Nanobody variants against a cyanobacterial RiboL-PSP-HEPN protein

A tryptophan projecting from a beta strand marked this site on the RiboL-PSP-HEPN domain-containing protein from Cyanophyceae. The binder was a 122-residue nanobody. All structures and binding effects described here were computed, and none was measured.

Target sequence: MDKPIDIEVVRTEALRKLGRNIVNFSKIEGILKYLLSVSQIEGLSTSTRNQLVDNYERFRKRTLGQLVKELHNTVLVDDSQSEPQLDSSELGMSWSFKATYSDSDFLNAQKQALSDIVLERNKLIHQDLALLNTSSIEDYYKLISFLDEQNPRLLAHLEELGWMLTSFIEGIKDLQEFIKSPDFHQFIHSSQSDA

Starting nanobody: QVQLQESGGGLVQPGGSLRLSCAASGFTESSKYMSWVRQAPGEGREWVSRINWGSDSIYYADSVKGRFTIARDNVKNTLYLLMDSLKSDDTAVYYCARNNFNVDTDRFSIYWGQGTQVTVSS

Modelled complex:
Amino acid sequence: MDKPIDIEVVRTEALRKLGRNIVNFSKIEGILKYLLSVSQIEGLSTSTRNQLVDNYERFRKRTLGQLVKELHNTVLVDDSQSEPQLDSSELGMSWSFKATYSDSDFLNAQKQALSDIVLERNKLIHQDLALLNTSSIEDYYKLISFLDEQNPRLLAHLEELGWMLTSFIEGIKDLQEFIKSPDFHQFIHSSQSDA
Amino acid sequence: QVQLQESGGGLVQPGGSLRLSCAASGFTESSKYMSWVRQAPGEGREWVSRINWGSDSIYYADSVKGRFTIARDNVKNTLYLLMDSLKSDDTAVYYCARNNFNVDTDRFSIYWGQGTQVTVSS
């Protein structure tokens, strides 16, 4: 009959899987922008929604590497520190949303895995594709193998960051309900009691 | 202090069963979300199971559906993962995660425990 496998079939599959992984890198970037936007809330008022929009605009133009660095510095923490002072809080309350780890090796592995994703994405885009021999069926097979090995790690990051974001959003809803409660009114009066 | 302690891991033969426990202390109120996550050597994390007590919804990864069951004991404040029909692919460190909303520190956190090793080998 005809030649069973030609390079066009393998190339098409490689490009499909490349697109799949690029989309997943972009989804990680998108989740990070939302996660960082909700991770620090100043004030407890109707302006919270505007604050979230402003925060998102601050992160919207950040690169994946900048977003991962920010996450490492502000959201992923160990439990050795309860913390700190949110200096410059204007009218009293600011809220932080964090993922707190009891096992420092697990935390450091998570930070390293995210850093590795940034390096892999940059290498794939700026080096591996630039050096790809488009006439080599073996190069396309190697790319497919690498993309298939990479994709489960991207999906794992998407799942974890997605659950973290869902949890932070539920935390914001809980905070909004607390603000409207009698317990909050008593908390405010206790905090403002003077002599 | 908030603390999560996983236990119940160990060495088991394929087809065997284990029950993992995640004992919690220091939480200021019931967590709505509790999860089991596993990480095999050299691999990414896999979200094994999650329970939302507020809506009674339960999630299982496709890789464990029908074999694993998430449950809790309200009296002991303990989350369980009942694992049946274990396979070598289930070998990993298993971590428990729970949410905590702390008004005293103005902090919402997702806490992760220290993990418990499960090894399935013949």
């Amino acid at each position: 009959m005809d030649k069973p496998i030609d390079i066009e079939v393998v190339r098409t599959e490689a490009l499909r899987k490349l697109g799949r992984n690029i989309v997943n890198f972009s989804k990680i970037e998108g989740i990070l922008k939302y996660l960082l936007s909700v991770s620090q809330i100043e004030g407890l008022s109707t302006s919270t929604r505007n604050q979230l929009v402003d925060n998102y605009e601050r992160f919207r133009k950040r690169t994946l590497g900048q977003l991962v660095k920010e996450l490492h510095n502000t959201v992923l923490v160990d439990d050795s520190q309860s913390e700190p002072q949110l200096d410059s809080s204007e009218l009293g309350m600011s809220w932080s949303f964090k993922a707190t780890y009891s096992d420092s090796d697990f935390l450091n592995a998570q930070k390293q895995a995210l850093s590795d994703i940034v390096l892999e994405r940059n290498k794939l885009i700026h080096q591996d594709l630039a050096l790809l021999n488009t006439s080599s069926i073996e190069d396309y097979y190697k790319l497919i193998s690498f993309l298939d090995e990479q994709n489960p790690r991207l999906l794992a990051h998407l799942e974890e960051l997605g659950w973290m974001l869902t949890s932070f959003i539920e935390g914001i809803k809980d905070l909004q309900e607390f603000i409207k409660s009698p317990d909050f009114h008593q908390f405010i009066h206790s905090s403002q009691s003077d002599a | 202090q908030v603390q999560l302690q996983e236990s119940g891991g160990g060495l088991v033969q394929p087809g065997g069963s284990l029950r993992l426990s995640c004992a919690a202390s220091g939480f200021t109120e019931s967590s709505k979300y509790m999860s089991w996550v596993r990480q095999a050597p050299g691999e990414g994390r896999e979200w094994v199971s999650r329970i939302n007590w507020g809506s009674d919804s339960i999630y299982y990864a496709d890789s464990v559906k029908g074999r694993f069951t998430i449950a809790r004991d309200n009296v002991k404040n303990t989350l369980y993962l009942l694992m049946d029909s274990l396979k070598s692919d289930d070998t990993a460190v298993y971590y428990c995660a729970r949410n905590n909303f702390n008004v005293d520190t103005d902090r919402f956190s997702i806490y992760w425990g220290q993990g418990t090793q499960v090894t399935v080998s013949s």

Numbering ran sequentially along each chain, not by an antibody scheme. In the starting design, which served as the first lead, binder residues 106 to 112 paired backbone to backbone with target residues 96 to 102. Binder F101 and V103 lay against the tryptophan, target W95, while the framework and CDR2 met the neighbouring helices.

1. The first change was I110F in CDR3. The isoleucine had rested against target M164, S167 and F168, its backbone hydrogen-bonded to target K98 and T100. Predicted affinity fell sharply, and the starting design stayed. The variant could not be placed reliably, perhaps because a phenyl ring was too bulky for the space between strand and helix.

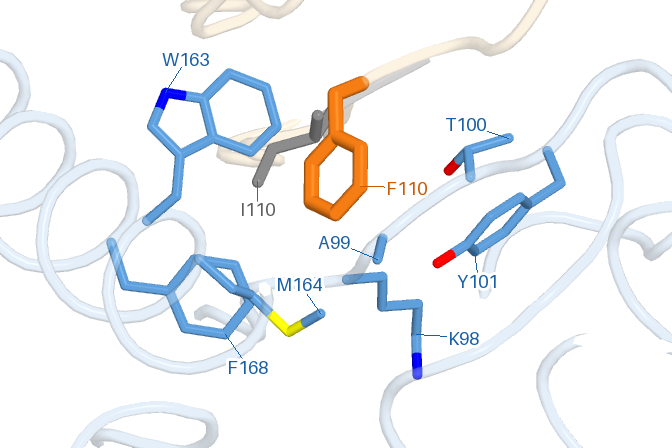
I110F near target K98, T100, M164 and F168, with the old side chain gray, the new one orange and target residues blue. These views use one predicted model apiece and draw its polar contacts as dashes; some don't hold up in repeat predictions, and the text doesn't count them.

2. D106N replaced a CDR3 aspartate that touched target W95 and paired with the backbone of target S96. Predicted affinity rose, and this variant became the current lead. The asparagine kept those contacts and also reached target L86. A neutral amide may have suited these hydrophobic neighbours better than a carboxylate.

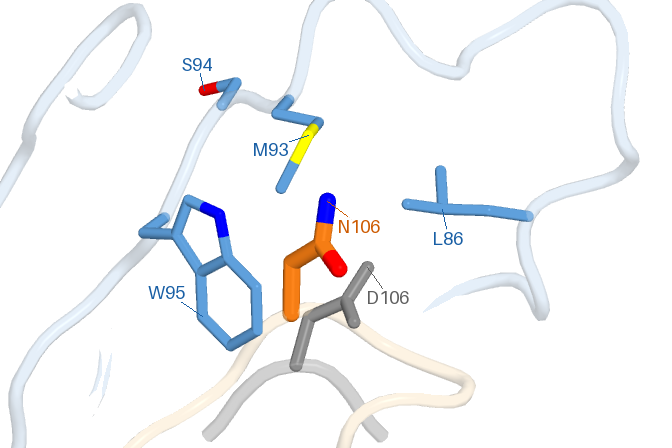
D106N beside target L86, M93 and W95.

3. Y33F and F108V came together. In CDR1, Y33 had touched target E170, while F108 in CDR3 joined the strand pairing and lay against target F97, S167, F168 and G171. The variant was predicted to bind far more weakly and was dropped. No dependable complex emerged. Valine probably left a cavity where the ring had been, although the lost tyrosine hydroxyl could also have mattered.

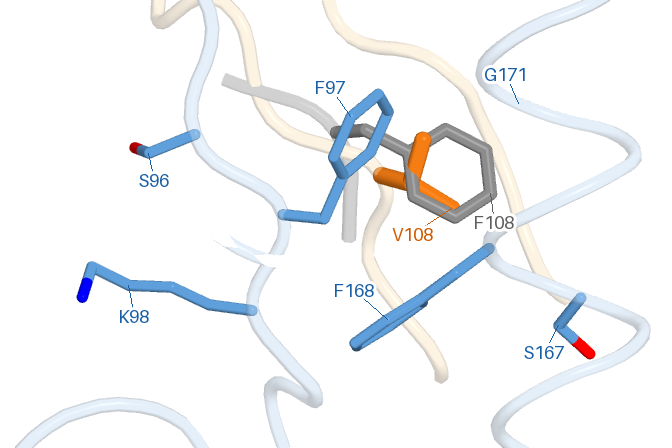
F108V among target F97, S167, F168 and G171.

4. Y59V removed a CDR2 tyrosine that hydrogen-bonded to target E159, and I110L reshaped the side chain facing target M164, S167 and F168. Predicted affinity was lower, so the current lead stood. The valine made no lasting contact, and the leucine kept the backbone pairing but lost the helix packing. Either loss could explain the result.

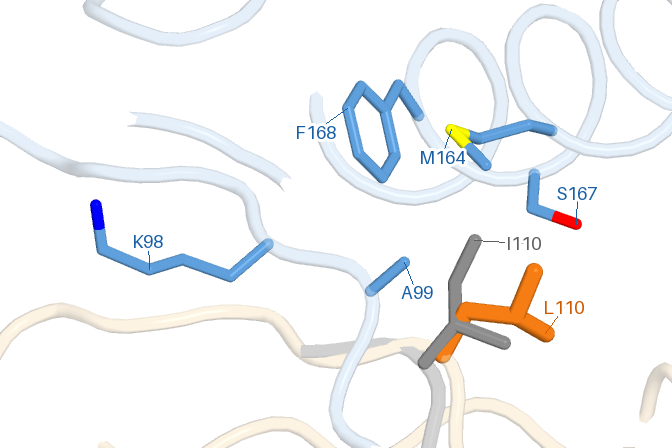
I110L near target M164, S167 and F168.

5. R50K altered a CDR2 arginine lying on target W163, and N106S shortened the residue touching target L86, W95 and S96. Predicted affinity fell steeply, and neither change was kept. The lysine gained a salt bridge to target E159, but the serine lost target L86 and the backbone bond to target S96. The nanobody shifted and its F101 and V103 left target W95, which probably cost more than the new charge pair returned.

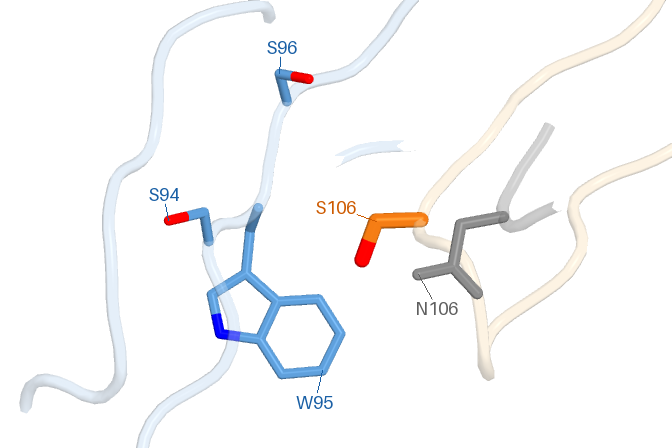
N106S by target S94, W95 and S96, with the old binder overlaid on the new pose.

6. S109Y and I110V changed neighbours in the paired strand. The serine had hydrogen-bonded to target T100, and the isoleucine had faced target M164, S167 and F168. The pair gave much lower predicted affinity and was set aside. Without a trustworthy structure, crowding by tyrosine and underfilling by valine both remained plausible.

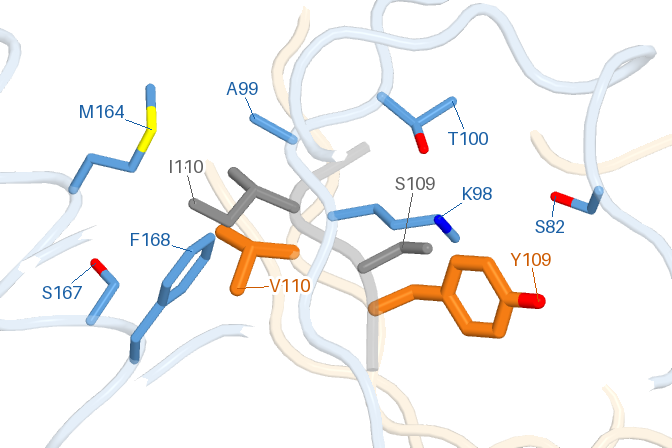
S109Y and I110V near target K98, T100, M164 and F168.

7. This trial combined F101Y and Y111R in CDR3, where the phenylalanine had contacted target W95 and L175 and the tyrosine target T100. Predicted affinity fell, leaving the current lead in place. The arginine formed salt bridges with target D79 and E83, but binder Y101 made no stable contact and binder V103 came away from target W95 and F178. The added hydroxyl may have been unwelcome in that hydrophobic patch, though its effect was not isolated.

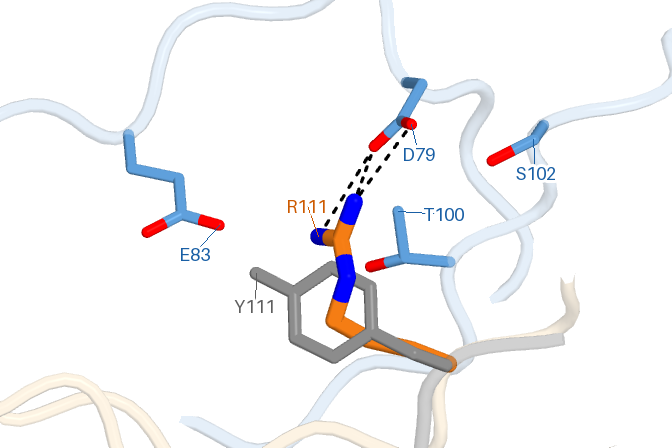
Y111R near target D79, E83 and T100.

8. N99H and V103I enlarged CDR3 side chains. The asparagine had only grazed target S167, and the valine had sat against target W95 and F178. This variant was predicted to bind much more weakly and was not retained. Its position on the target was uncertain, so contacts could not show which change was responsible.

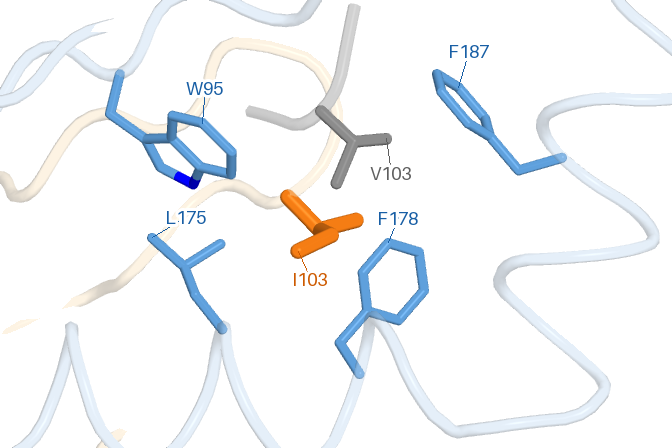
V103I near target W95, L175 and F178.

9. F101V shrank the residue on target W95 and L175, while R107D reversed a CDR3 charge beside target E83 and K98. Predicted affinity was lower, and the current lead held. The valine still touched target W95 but no longer target L175. The aspartate hydrogen-bonded to target S96 and stayed against target K98. Binder V103 and F108 also lost some packing, so a looser fit was a likely cause.

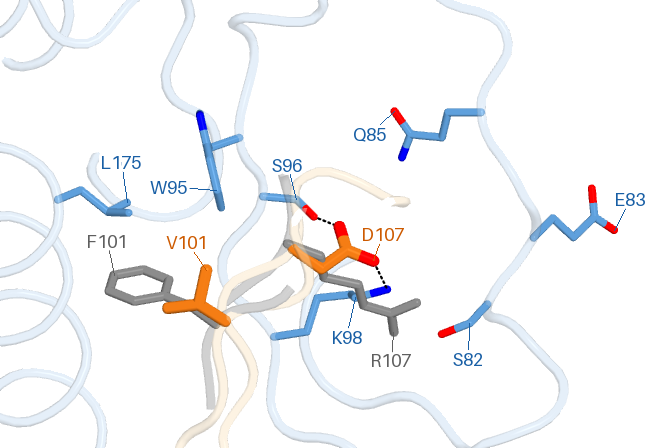
F101V and R107D with target E83, W95, S96, K98 and L175.

10. N99T alone replaced the asparagine that brushed target S167. Predicted affinity fell a long way, and the asparagine stayed. No reliable pose was obtained, and so slight an original contact did not explain the effect. The asparagine may have supported the shape of CDR3 in a way that branched threonine could not.

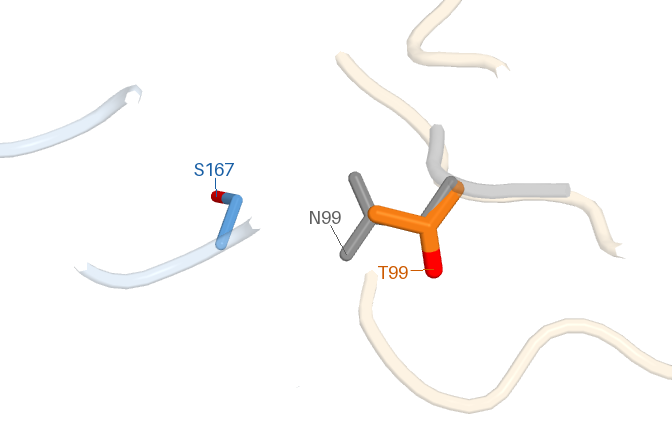
N99T beside target S167.

11. D104S changed a CDR3 aspartate whose backbone bonded to that of target L86. The result was far lower predicted affinity, and the change was discarded. The serine scarcely reached target L86, binder Y33 left target E170, and binder V103 left target W95. Since serine offers the same backbone groups, the aspartate side chain had probably helped position the loop.

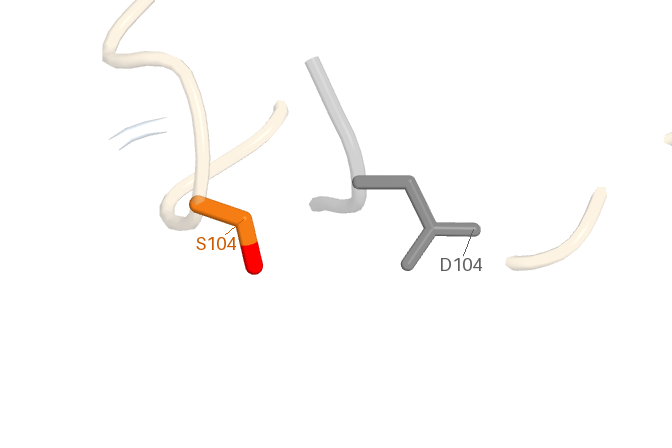
D104S, with the old binder overlaid on the new pose and no target residue near enough to draw.

12. N99L and I110K were made together, the first at the fringe of target S167 and the second against target M164, S167 and F168. Predicted affinity fell heavily, so both were dropped. The complex could not be modelled with confidence. Burying a lysine charge among hydrophobic residues would be costly, and losing the asparagine may also have disturbed the loop.

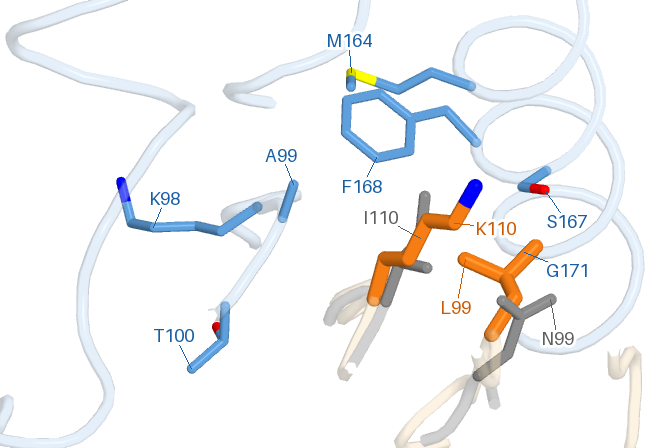
N99L and I110K near target M164, S167 and F168, with the variant overlaid on the earlier design's pose.

13. N106L put a hydrophobic side chain where asparagine had touched target L86 and W95 and paired with target S96. Predicted affinity was essentially unchanged, and the current lead remained. Leucine kept those contacts and added target M93 and F178, but binder Y59 lost its bond to target E159 and binder V103 slipped off target W95. Gains and losses may have cancelled.

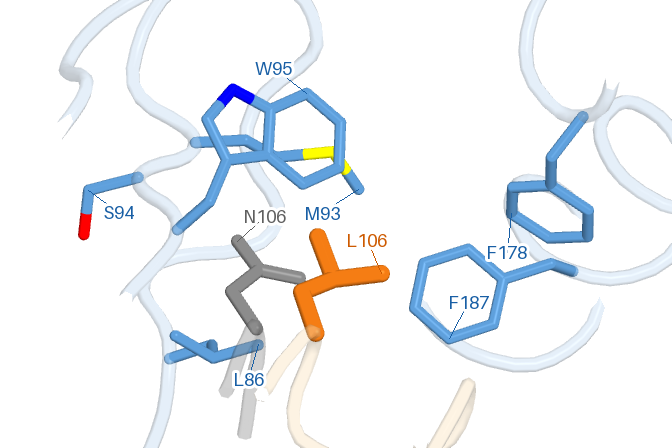
N106L among target L86, M93, W95 and F178.

14. Y59R replaced the tyrosine bonded to target E159, and F108L the ring against target F97, S167, F168 and G171. The variant was predicted to bind more weakly and went no further. The arginine found no steady partner. The leucine touched target F97, G171 and L175 but lost the backbone pairing, and binder K32 lost its salt bridge to target D174. The ring may have held the strand in place, though the changes were not tested separately.

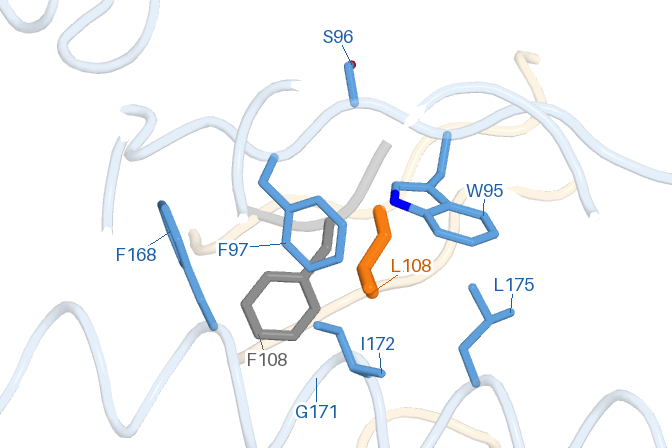
F108L near target F97, F168, G171 and L175.

15. N106D and R107S altered adjacent residues, the asparagine on target L86 and W95 and the arginine on target E83 and K98. Predicted affinity was higher, making this the current lead. The aspartate lost target L86 and the new serine only skimmed target W95 and S96, but binder F101 gained target F178, and binder S109 packed against target K98 and bonded to its backbone. With D106 restored, R107S was the sole difference from the start and accounted for the predicted gain over it. A smaller side chain may have let its neighbours settle closer.

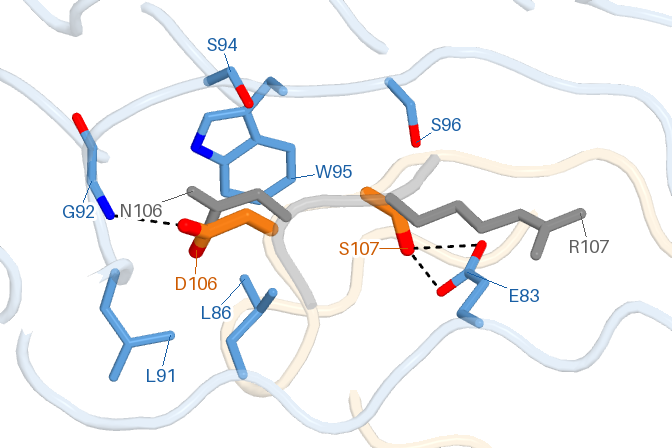
N106D and R107S near target E83, L86, W95 and S96.

16. N99H was paired with D106N, at residues that had lightly touched target S167 and lain along target W95 and S96, respectively. Predicted affinity was much lower, and the current lead was kept. No credible pose resulted. Suspicion fell on the histidine, since every replacement of binder N99 had accompanied a large predicted loss, whereas D106N had helped in another background.

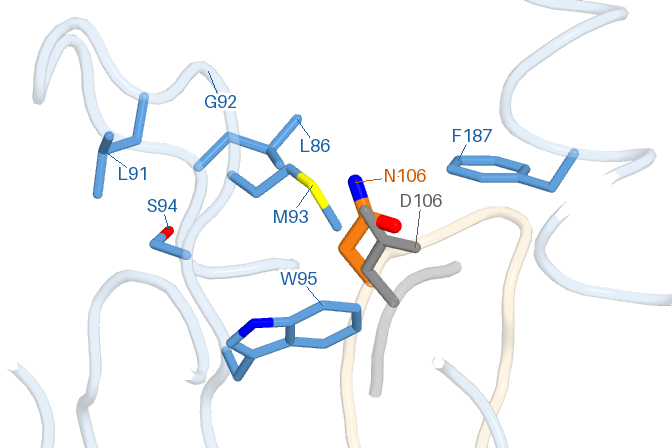
D106N near target L86, M93 and W95.

17. W53S and S57E changed CDR2 residues that had no persistent contact with the target. Predicted affinity rose, and both were carried into the current lead. Neither new residue engaged the target steadily. Elsewhere, binder Y111 gained packing against target D79, and binder K32 lost a salt bridge to target E170. These contacts did not explain the rise.

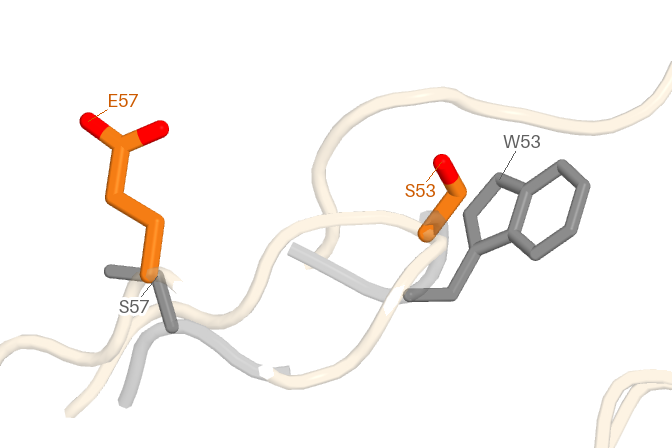
W53S and S57E, with no target residue close enough to show.

18. I110W put an indole in place of the isoleucine against target M164, S167 and F168. The nanobody was predicted to bind far more weakly, and the isoleucine was retained. No bound arrangement could be trusted. As with phenylalanine, the ring probably did not fit a space that matched isoleucine closely.

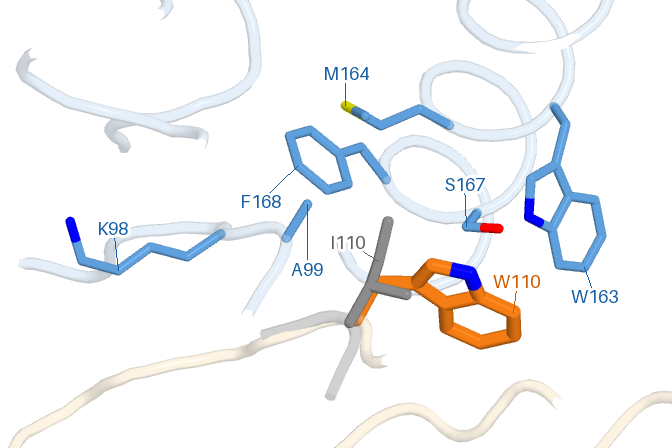
I110W near target W163, M164, S167 and F168.

The best design overall came from trial 17 and differed from the start by W53S, S57E and R107S. It was predicted to bind far more tightly than the start, with moderate confidence in the modelled interface.

Final nanobody: QVQLQESGGGLVQPGGSLRLSCAASGFTESSKYMSWVRQAPGEGREWVSRINSGSDEIYYADSVKGRFTIARDNVKNTLYLLMDSLKSDDTAVYYCARNNFNVDTDSFSIYWGQGTQVTVSS

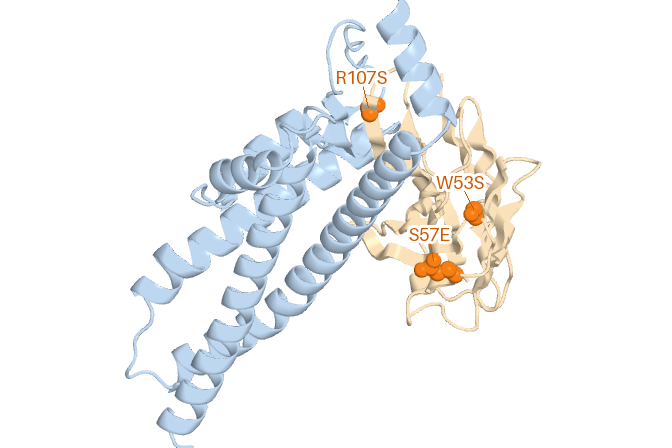
The whole final complex, with the target pale blue, the binder pale orange and side chains differing from the start as orange spheres.

The predictions favored a binder that extended the target's sheet through the backbones of D106, F108, I110 and W112, with an aromatic ring at 108 and isoleucine at 110 packed against the adjoining helix. They also favored nonpolar binder F101 and V103 at the patch formed by target W95, L175 and F178, with binder N99 and D104 retained, probably for loop shape. Binder position 106 accepted aspartate, asparagine or leucine, and serine was preferred to arginine at 107. Binder S53 and E57 were favored as a pair, for unclear reasons.

Around that core, binder W47, R50 and Y59 covered target W163, binder R45, Y95 and W112 met target F106, and binder K32 and R45 supplied positive charge to acidic helix residues. The predictions argued against aromatic or charged side chains at binder position 110, against shrinking the binder's rings at 101 and 108, and against trading strand pairing or hydrophobic packing for new salt bridges.